Engineer: The target is a Rhodococcus transcriptional regulator, possibly just one domain of it: MSADSDLPRHPLLGLDDVVHQKTRLAILTLLGDGIEVDFSFLRSTLGLTDGNLGRHLEILATAGYIAVRKSYNGRRVLSWVRITESGRLALAAEANALRALLHPFTAPLTPGGEQHPD

The starting binder is an antibody Fv: VH: EVQLVESGGGLVQPGGSLRLSCAASGFIFSLYPMHWVRQAPGKGLEWVASINLQDGKIYYADSVKGRFTISADTSKNTAYLQMNSLRAEDTAVYYCARSSSSKYYYGLLPYWGQGTLVTVSS VL: DIQMTQSPSSLSASVGDRVTITCRASQSISDDLAWYQQKPGKAPKLLIYSADRLRSGVPSRFSGSRSGTDFTLTISSLQPEDFATYYCQQTYSYPLTFGQGTKVEIK

Where do they meet?

Analyst: Mainly at the target's G32 to D38 stretch, largely a loop, where hydrophobic I35 and V37 lie among acidic D33, E36 and D38. Target F41 and W80 are nearby. HC and LC mark the binder's heavy and light chains, each numbered sequentially. HC CDR-H3, LC CDR-L2 and framework residue LC Y49 make most of the contacts. Every structure and effect here comes from computational prediction, not measurement.

Engineer: Which way does binding move with HC Y105R + LC Y49V?

Analyst: Sharply downward, in the prediction. Both tyrosines lie against target I35 and E36 and hydrogen-bond to the E36 backbone, and HC Y105, in CDR-H3, also meets target W80. The mutant has no reliable placement. Removing the rings plausibly strips away central packing, though neither mutation can be blamed alone.

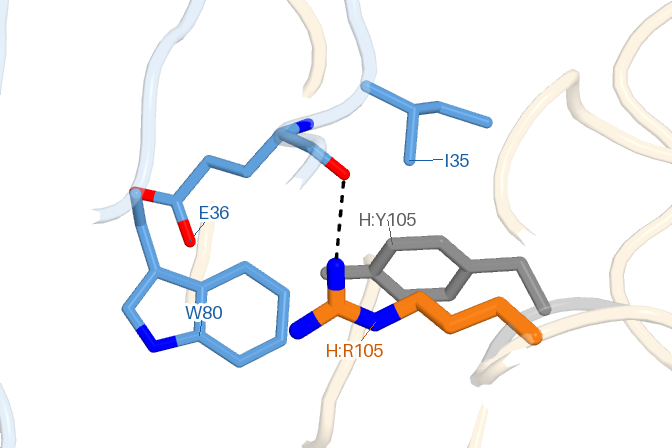
HC Y105R is shown with the old side chain gray, the new one orange, and target I35, E36 and W80 blue. Here and below, any dashes link polar atoms that lie close in one sampled model; the text counts only contacts that most of the models share.

Engineer: What is the expected outcome of HC Y32F + HC S99N?

Analyst: Probably diminished binding. HC Y32 in CDR-H1 only grazes target L30 and D33, and phenylalanine makes no lasting contact. Neither residue at HC 99, in CDR-H3, engages the target. Other binder residues gather around target I35, but HC Y105 loses its bond to the target E36 backbone, suggesting an indirect cost through loop shape.

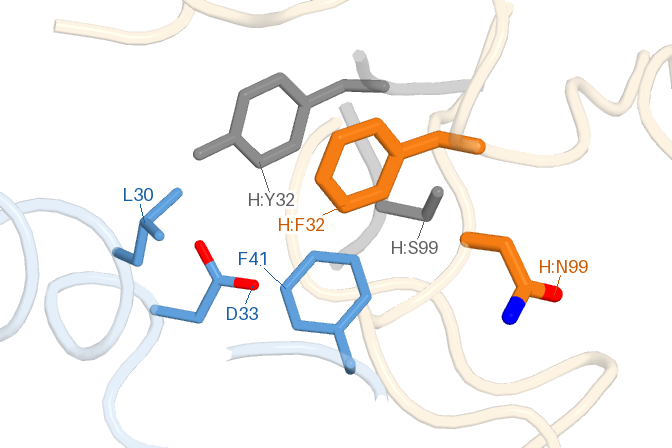
HC Y32F + HC S99N is shown with target L30, D33 and F41.

Engineer: Does binding drop with HC Y105D + LC R55K?

Analyst: Yes, predicted binding drops steeply. LC R55 in CDR-L2 hydrogen-bonds to the target D33 backbone and rests on G34 and I35. The mutant's pose is too uncertain to read. Aspartate at HC 105 removes the ring and would bring negative charge toward an acidic loop, a plausible problem whatever the lysine does.

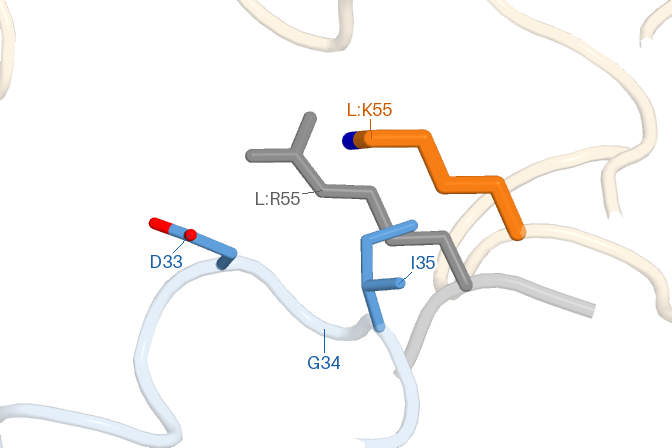
LC R55K is shown with target D33, G34 and I35.

Engineer: Is HC Y105V + HC P110H a stronger or weaker binder than the best design so far?

Analyst: A much weaker one, as modelled, with no dependable pose. Valine is hydrophobic but lacks tyrosine's reach and hydroxyl. Histidine replaces a CDR-H3 proline that only brushes target D33, and might reshape that binder loop.

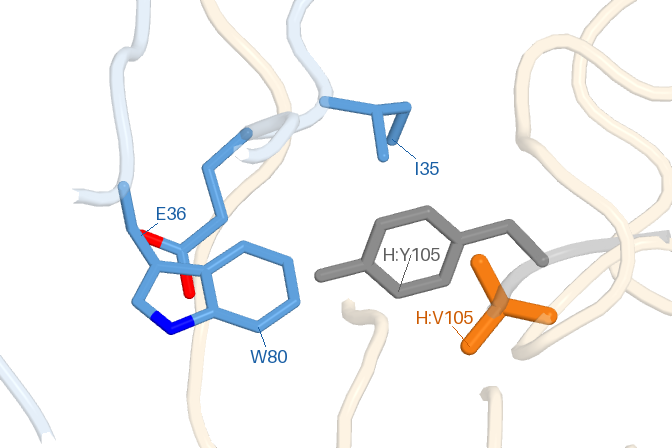
HC Y105V is laid onto the earlier design's pose, with target I35, E36 and W80.

Engineer: Gain, loss or no change from HC R98F + HC Y104S, both in CDR-H3?

Analyst: Essentially no predicted change, so the starting design stays. HC R98 gives up its salt bridge to target D33, and HC Y104 its packing on target D38 and W80. Neither replacement holds a contact. HC Y105 also leaves target W80, and LC R53 stops packing against target R69. The contacts don't explain why this costs so little.

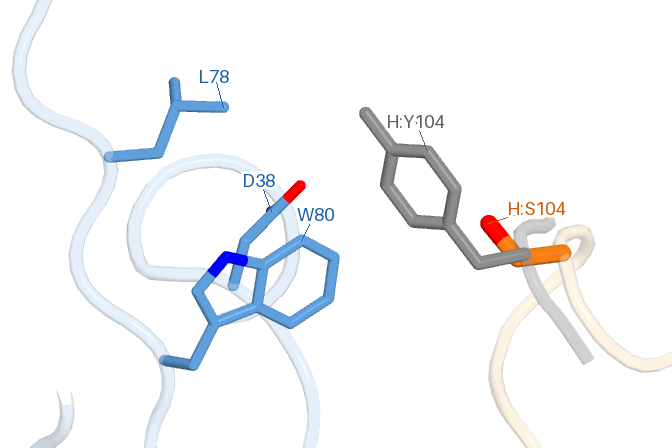
HC Y104S is shown with target D38, L78 and W80.

Engineer: In which direction does HC S102R + HC P110V take binding?

Analyst: Upward, by prediction, making this the best design so far. HC S102 in CDR-H3 barely reaches the target, whereas arginine lies along target V37, F41 and W80 and forms a salt bridge with D38. Its long stem and charged tip seem suited to a hydrophobic patch beside an acid. HC V110 adds packing on target D33 and I35, so either mutation may contribute. Meanwhile HC S101 eases off target F41, and HC Y104 and HC Y105 leave target W80.

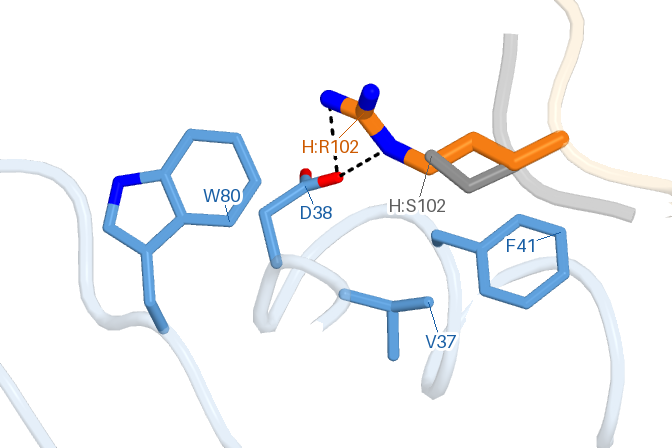
HC S102R is shown with target V37, D38, F41 and W80.

Engineer: On that background, what should we expect from HC Y105W + HC Y111S?

Analyst: Probably greatly diminished binding. Beforehand, HC Y105 holds target I35 and the E36 backbone, while HC Y111, at the end of CDR-H3, packs against and hydrogen-bonds to target D33. The mutant cannot be placed with confidence. Serine may be too short, tryptophan may fit poorly, or both.

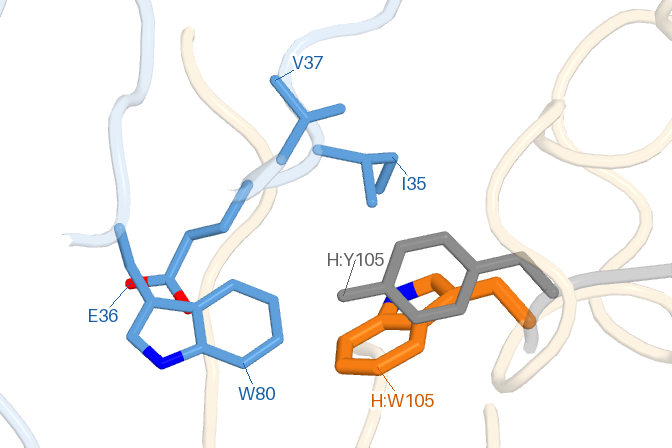
HC Y105W is shown with target I35, E36, V37 and W80.

Engineer: Judge HC R102K + HC Y105W: does binding fall?

Analyst: Yes, computed binding falls a long way. Tryptophan preserves the contacts with target I35 and the E36 backbone. Lysine keeps the salt bridge to target D38 and touches W80, but misses V37 and F41. HC S101 regains target F41, while HC Y111 loses its hydrogen bond to target D33. Charge alone may not replace arginine's broad, flat tip, although tryptophan could share the blame.

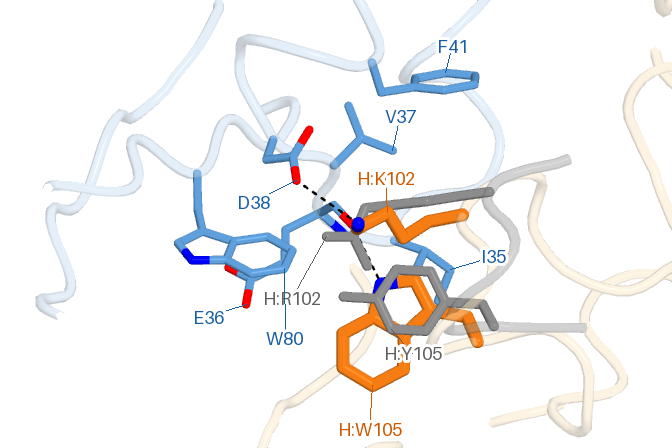
HC R102K + HC Y105W is shown with target I35 through D38, F41 and W80.

Engineer: Stronger or weaker with HC S101A + LC R53G?

Analyst: Stronger, as predicted, and both mutations carry forward. Alanine in CDR-H3 settles against target F41, which serine only skims. LC R53 in CDR-L2 has a salt bridge to target E36 but also sits against positively charged target R69, and glycine gives up both. Relief of that repulsion, better nonpolar packing, or both may outweigh the lost bridge and the loss of HC Y111's hydrogen bond to target D33.

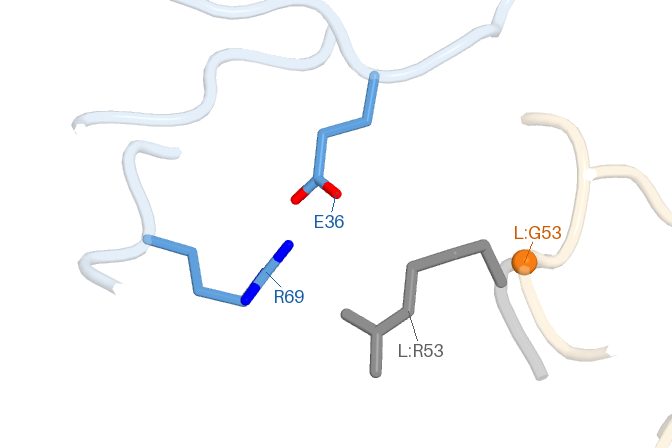
LC R53G is shown with target E36 and R69.

Engineer: Is HC A101P + HC R102S a gain, a loss or neither?

Analyst: A predicted loss. Proline still meets target F41. Serine hydrogen-bonds to target D38, but lacks arginine's salt bridge and its packing across V37, F41 and W80. HC Y104 and HC Y105 pick up contacts, apparently without compensating, and LC R55 slips off target I35. Proline's rigidity could also matter.

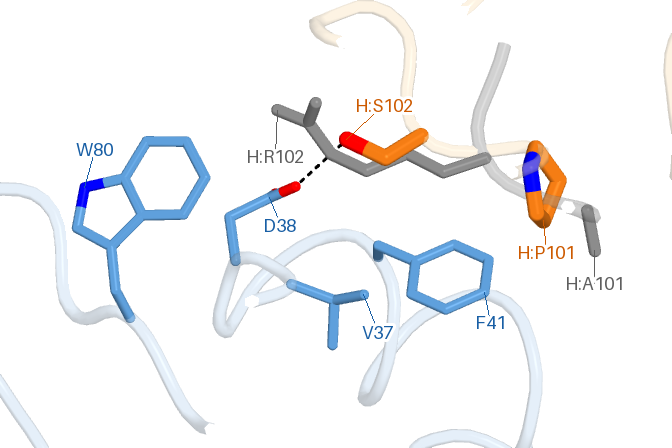
HC A101P + HC R102S is shown with target V37, D38, F41 and W80.

Engineer: Which way does binding go with HC A101L + LC L54W?

Analyst: Far downward, in the model. Leucine still contacts target F41, but neighbouring HC R102 loses target V37 and W80, suggesting that the extra bulk displaces it. LC 54 in CDR-L2 hardly touches target G34 with either side chain, though an indirect effect remains possible.

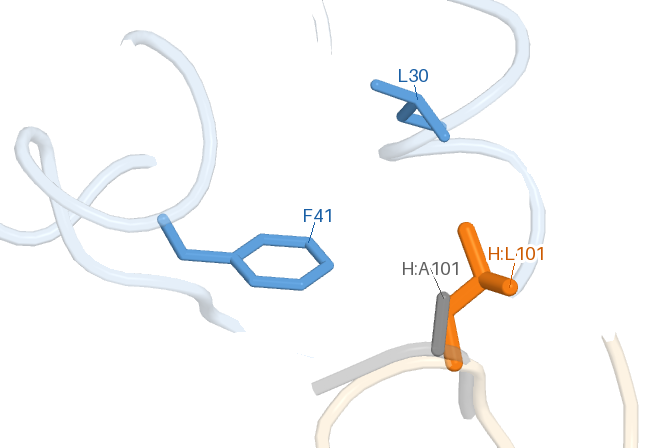
HC A101L is shown with target L30 and F41.

Engineer: What is the likely result of HC S99A + LC S56V?

Analyst: Improved binding is expected, and this becomes the best design so far. Valine in CDR-L2 keeps the backbone-to-backbone hydrogen bond and packing with target G34. It trades serine's bond to the target I83 backbone for packing against I83 and R88, so this spot seems to suit a nonpolar group. HC A99 makes no lasting contact but might influence loop shape. HC L108 and LC R55 come off target I35, and HC Y111 loses its bond to the target G32 backbone.

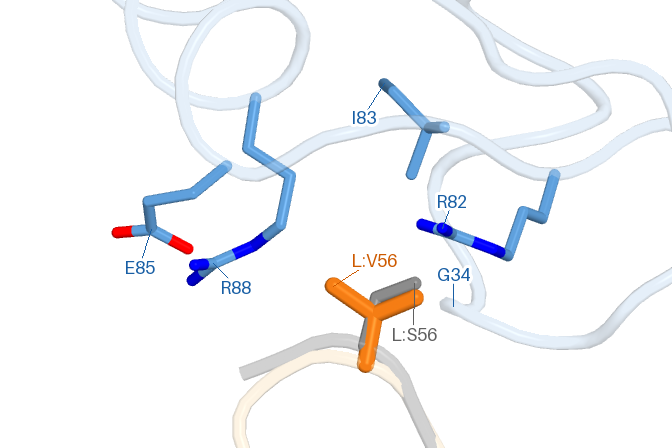
LC S56V is shown with target G34, R82, I83, E85 and R88.

Engineer: Does HC R98Q + HC Y111H lower binding?

Analyst: Yes, predicted binding drops heavily, and no trustworthy pose emerges. Both original residues engage target D33, HC R98 by a salt bridge and HC Y111 by packing. Disturbing them together may release that part of the loop. Still, the earlier mutant containing HC R98F holds steady, so the lost charge is not a sufficient explanation.

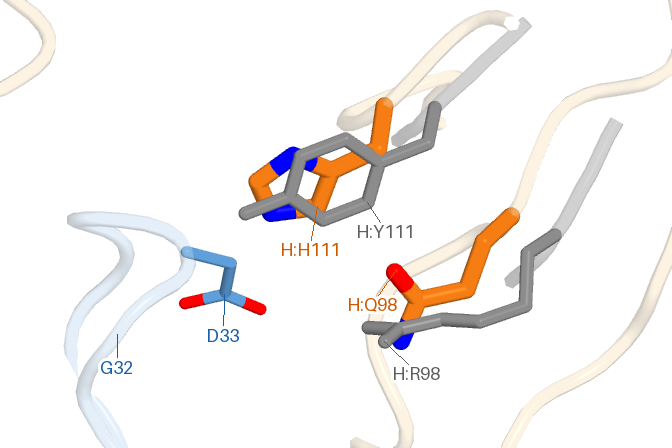
HC R98Q + HC Y111H is shown with target G32 and D33.

Engineer: Does HC R98T + HC V110I make a stronger binder or a weaker one?

Analyst: A far weaker one, by prediction, again with an uncertain pose. Threonine cannot form the salt bridge to target D33, and isoleucine may crowd the place where HC V110 meets target D33 and I35. Their effects cannot be separated.

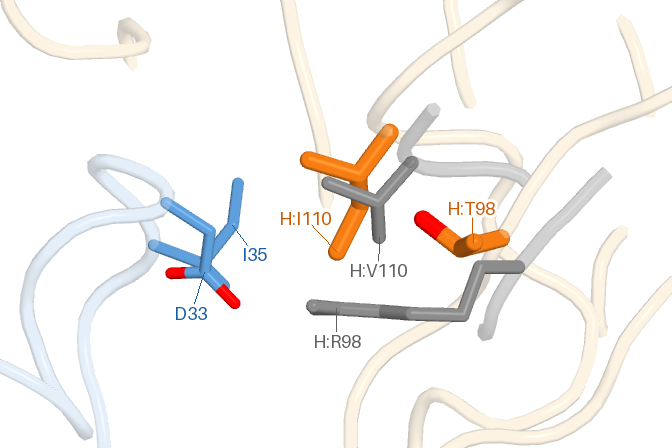
HC R98T + HC V110I is shown with target D33 and I35.

Engineer: Gain, loss or no change from HC R102S + LC V56S?

Analyst: A large computed loss. HC S102 touches target V37 and hydrogen-bonds to D38, but gives up F41, W80 and the salt bridge. LC S56 recovers its bond to the target I83 backbone while losing the packing on I83 and R88. HC Y104 and HC Y105 return to target W80, yet HC Y105 loses its backbone bond to target E36, and HC V110 leaves target I35. Small polar groups appear to substitute poorly for the lost packing.

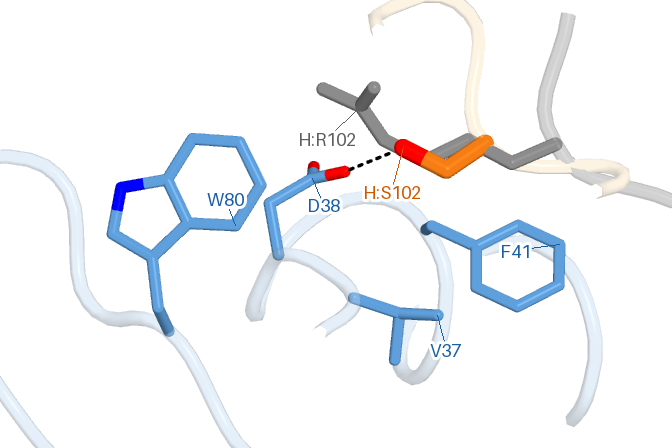
HC R102S is shown with target V37, D38, F41 and W80.

Engineer: Which design is best overall?

Analyst: The one carrying HC S99A + HC S101A + HC S102R + HC P110V + LC R53G + LC S56V. It has a confidently modelled interface and is predicted to bind far better than the start: VH: EVQLVESGGGLVQPGGSLRLSCAASGFIFSLYPMHWVRQAPGKGLEWVASINLQDGKIYYADSVKGRFTISADTSKNTAYLQMNSLRAEDTAVYYCARASARKYYYGLLVYWGQGTLVTVSS VL: DIQMTQSPSSLSASVGDRVTITCRASQSISDDLAWYQQKPGKAPKLLIYSADGLRVGVPSRFSGSRSGTDFTLTISSLQPEDFATYYCQQTYSYPLTFGQGTKVEIK

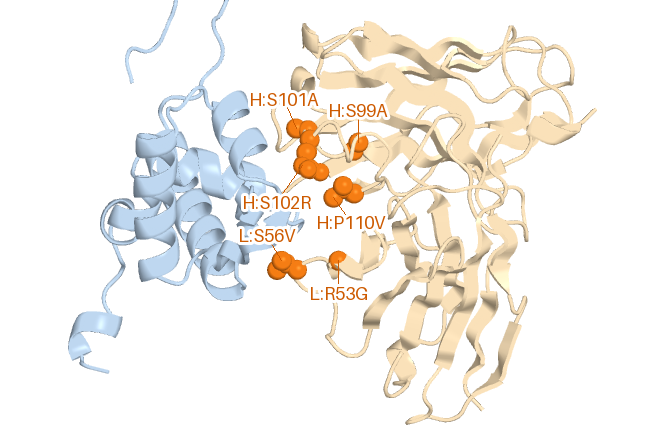
The whole final complex is shown with the target pale blue, the binder pale orange, and side chains that differ from the start as orange spheres.

Engineer: What does this target want from a binder?

Analyst: The predictions favor gripping the target loop's backbone while covering its hydrophobic side chains. Tyrosines at HC 105 and LC 49 cover target I35 and bond to the E36 backbone, while LC R55 and LC V56 bond to the backbone of target D33 and G34. HC R98 and HC Y111 meet target D33 with a charge and a ring.

Around that core, they favor arginine at HC 102, pairing with target D38 while lying across V37, F41 and W80. They also favor compact nonpolar residues: alanine at HC 101 against target F41, valine at HC 110 against target D33 and I35, and valine at LC 56 against target I83 and R88. Positive charge at LC 53, beside target R69, appears dispensable.

They disfavor mutants that replace HC Y105 or HC Y111, shorten HC R102 or enlarge HC A101, and replacing HC R98 looks risky. Because the mutations all come in pairs, each single-position preference remains an inference.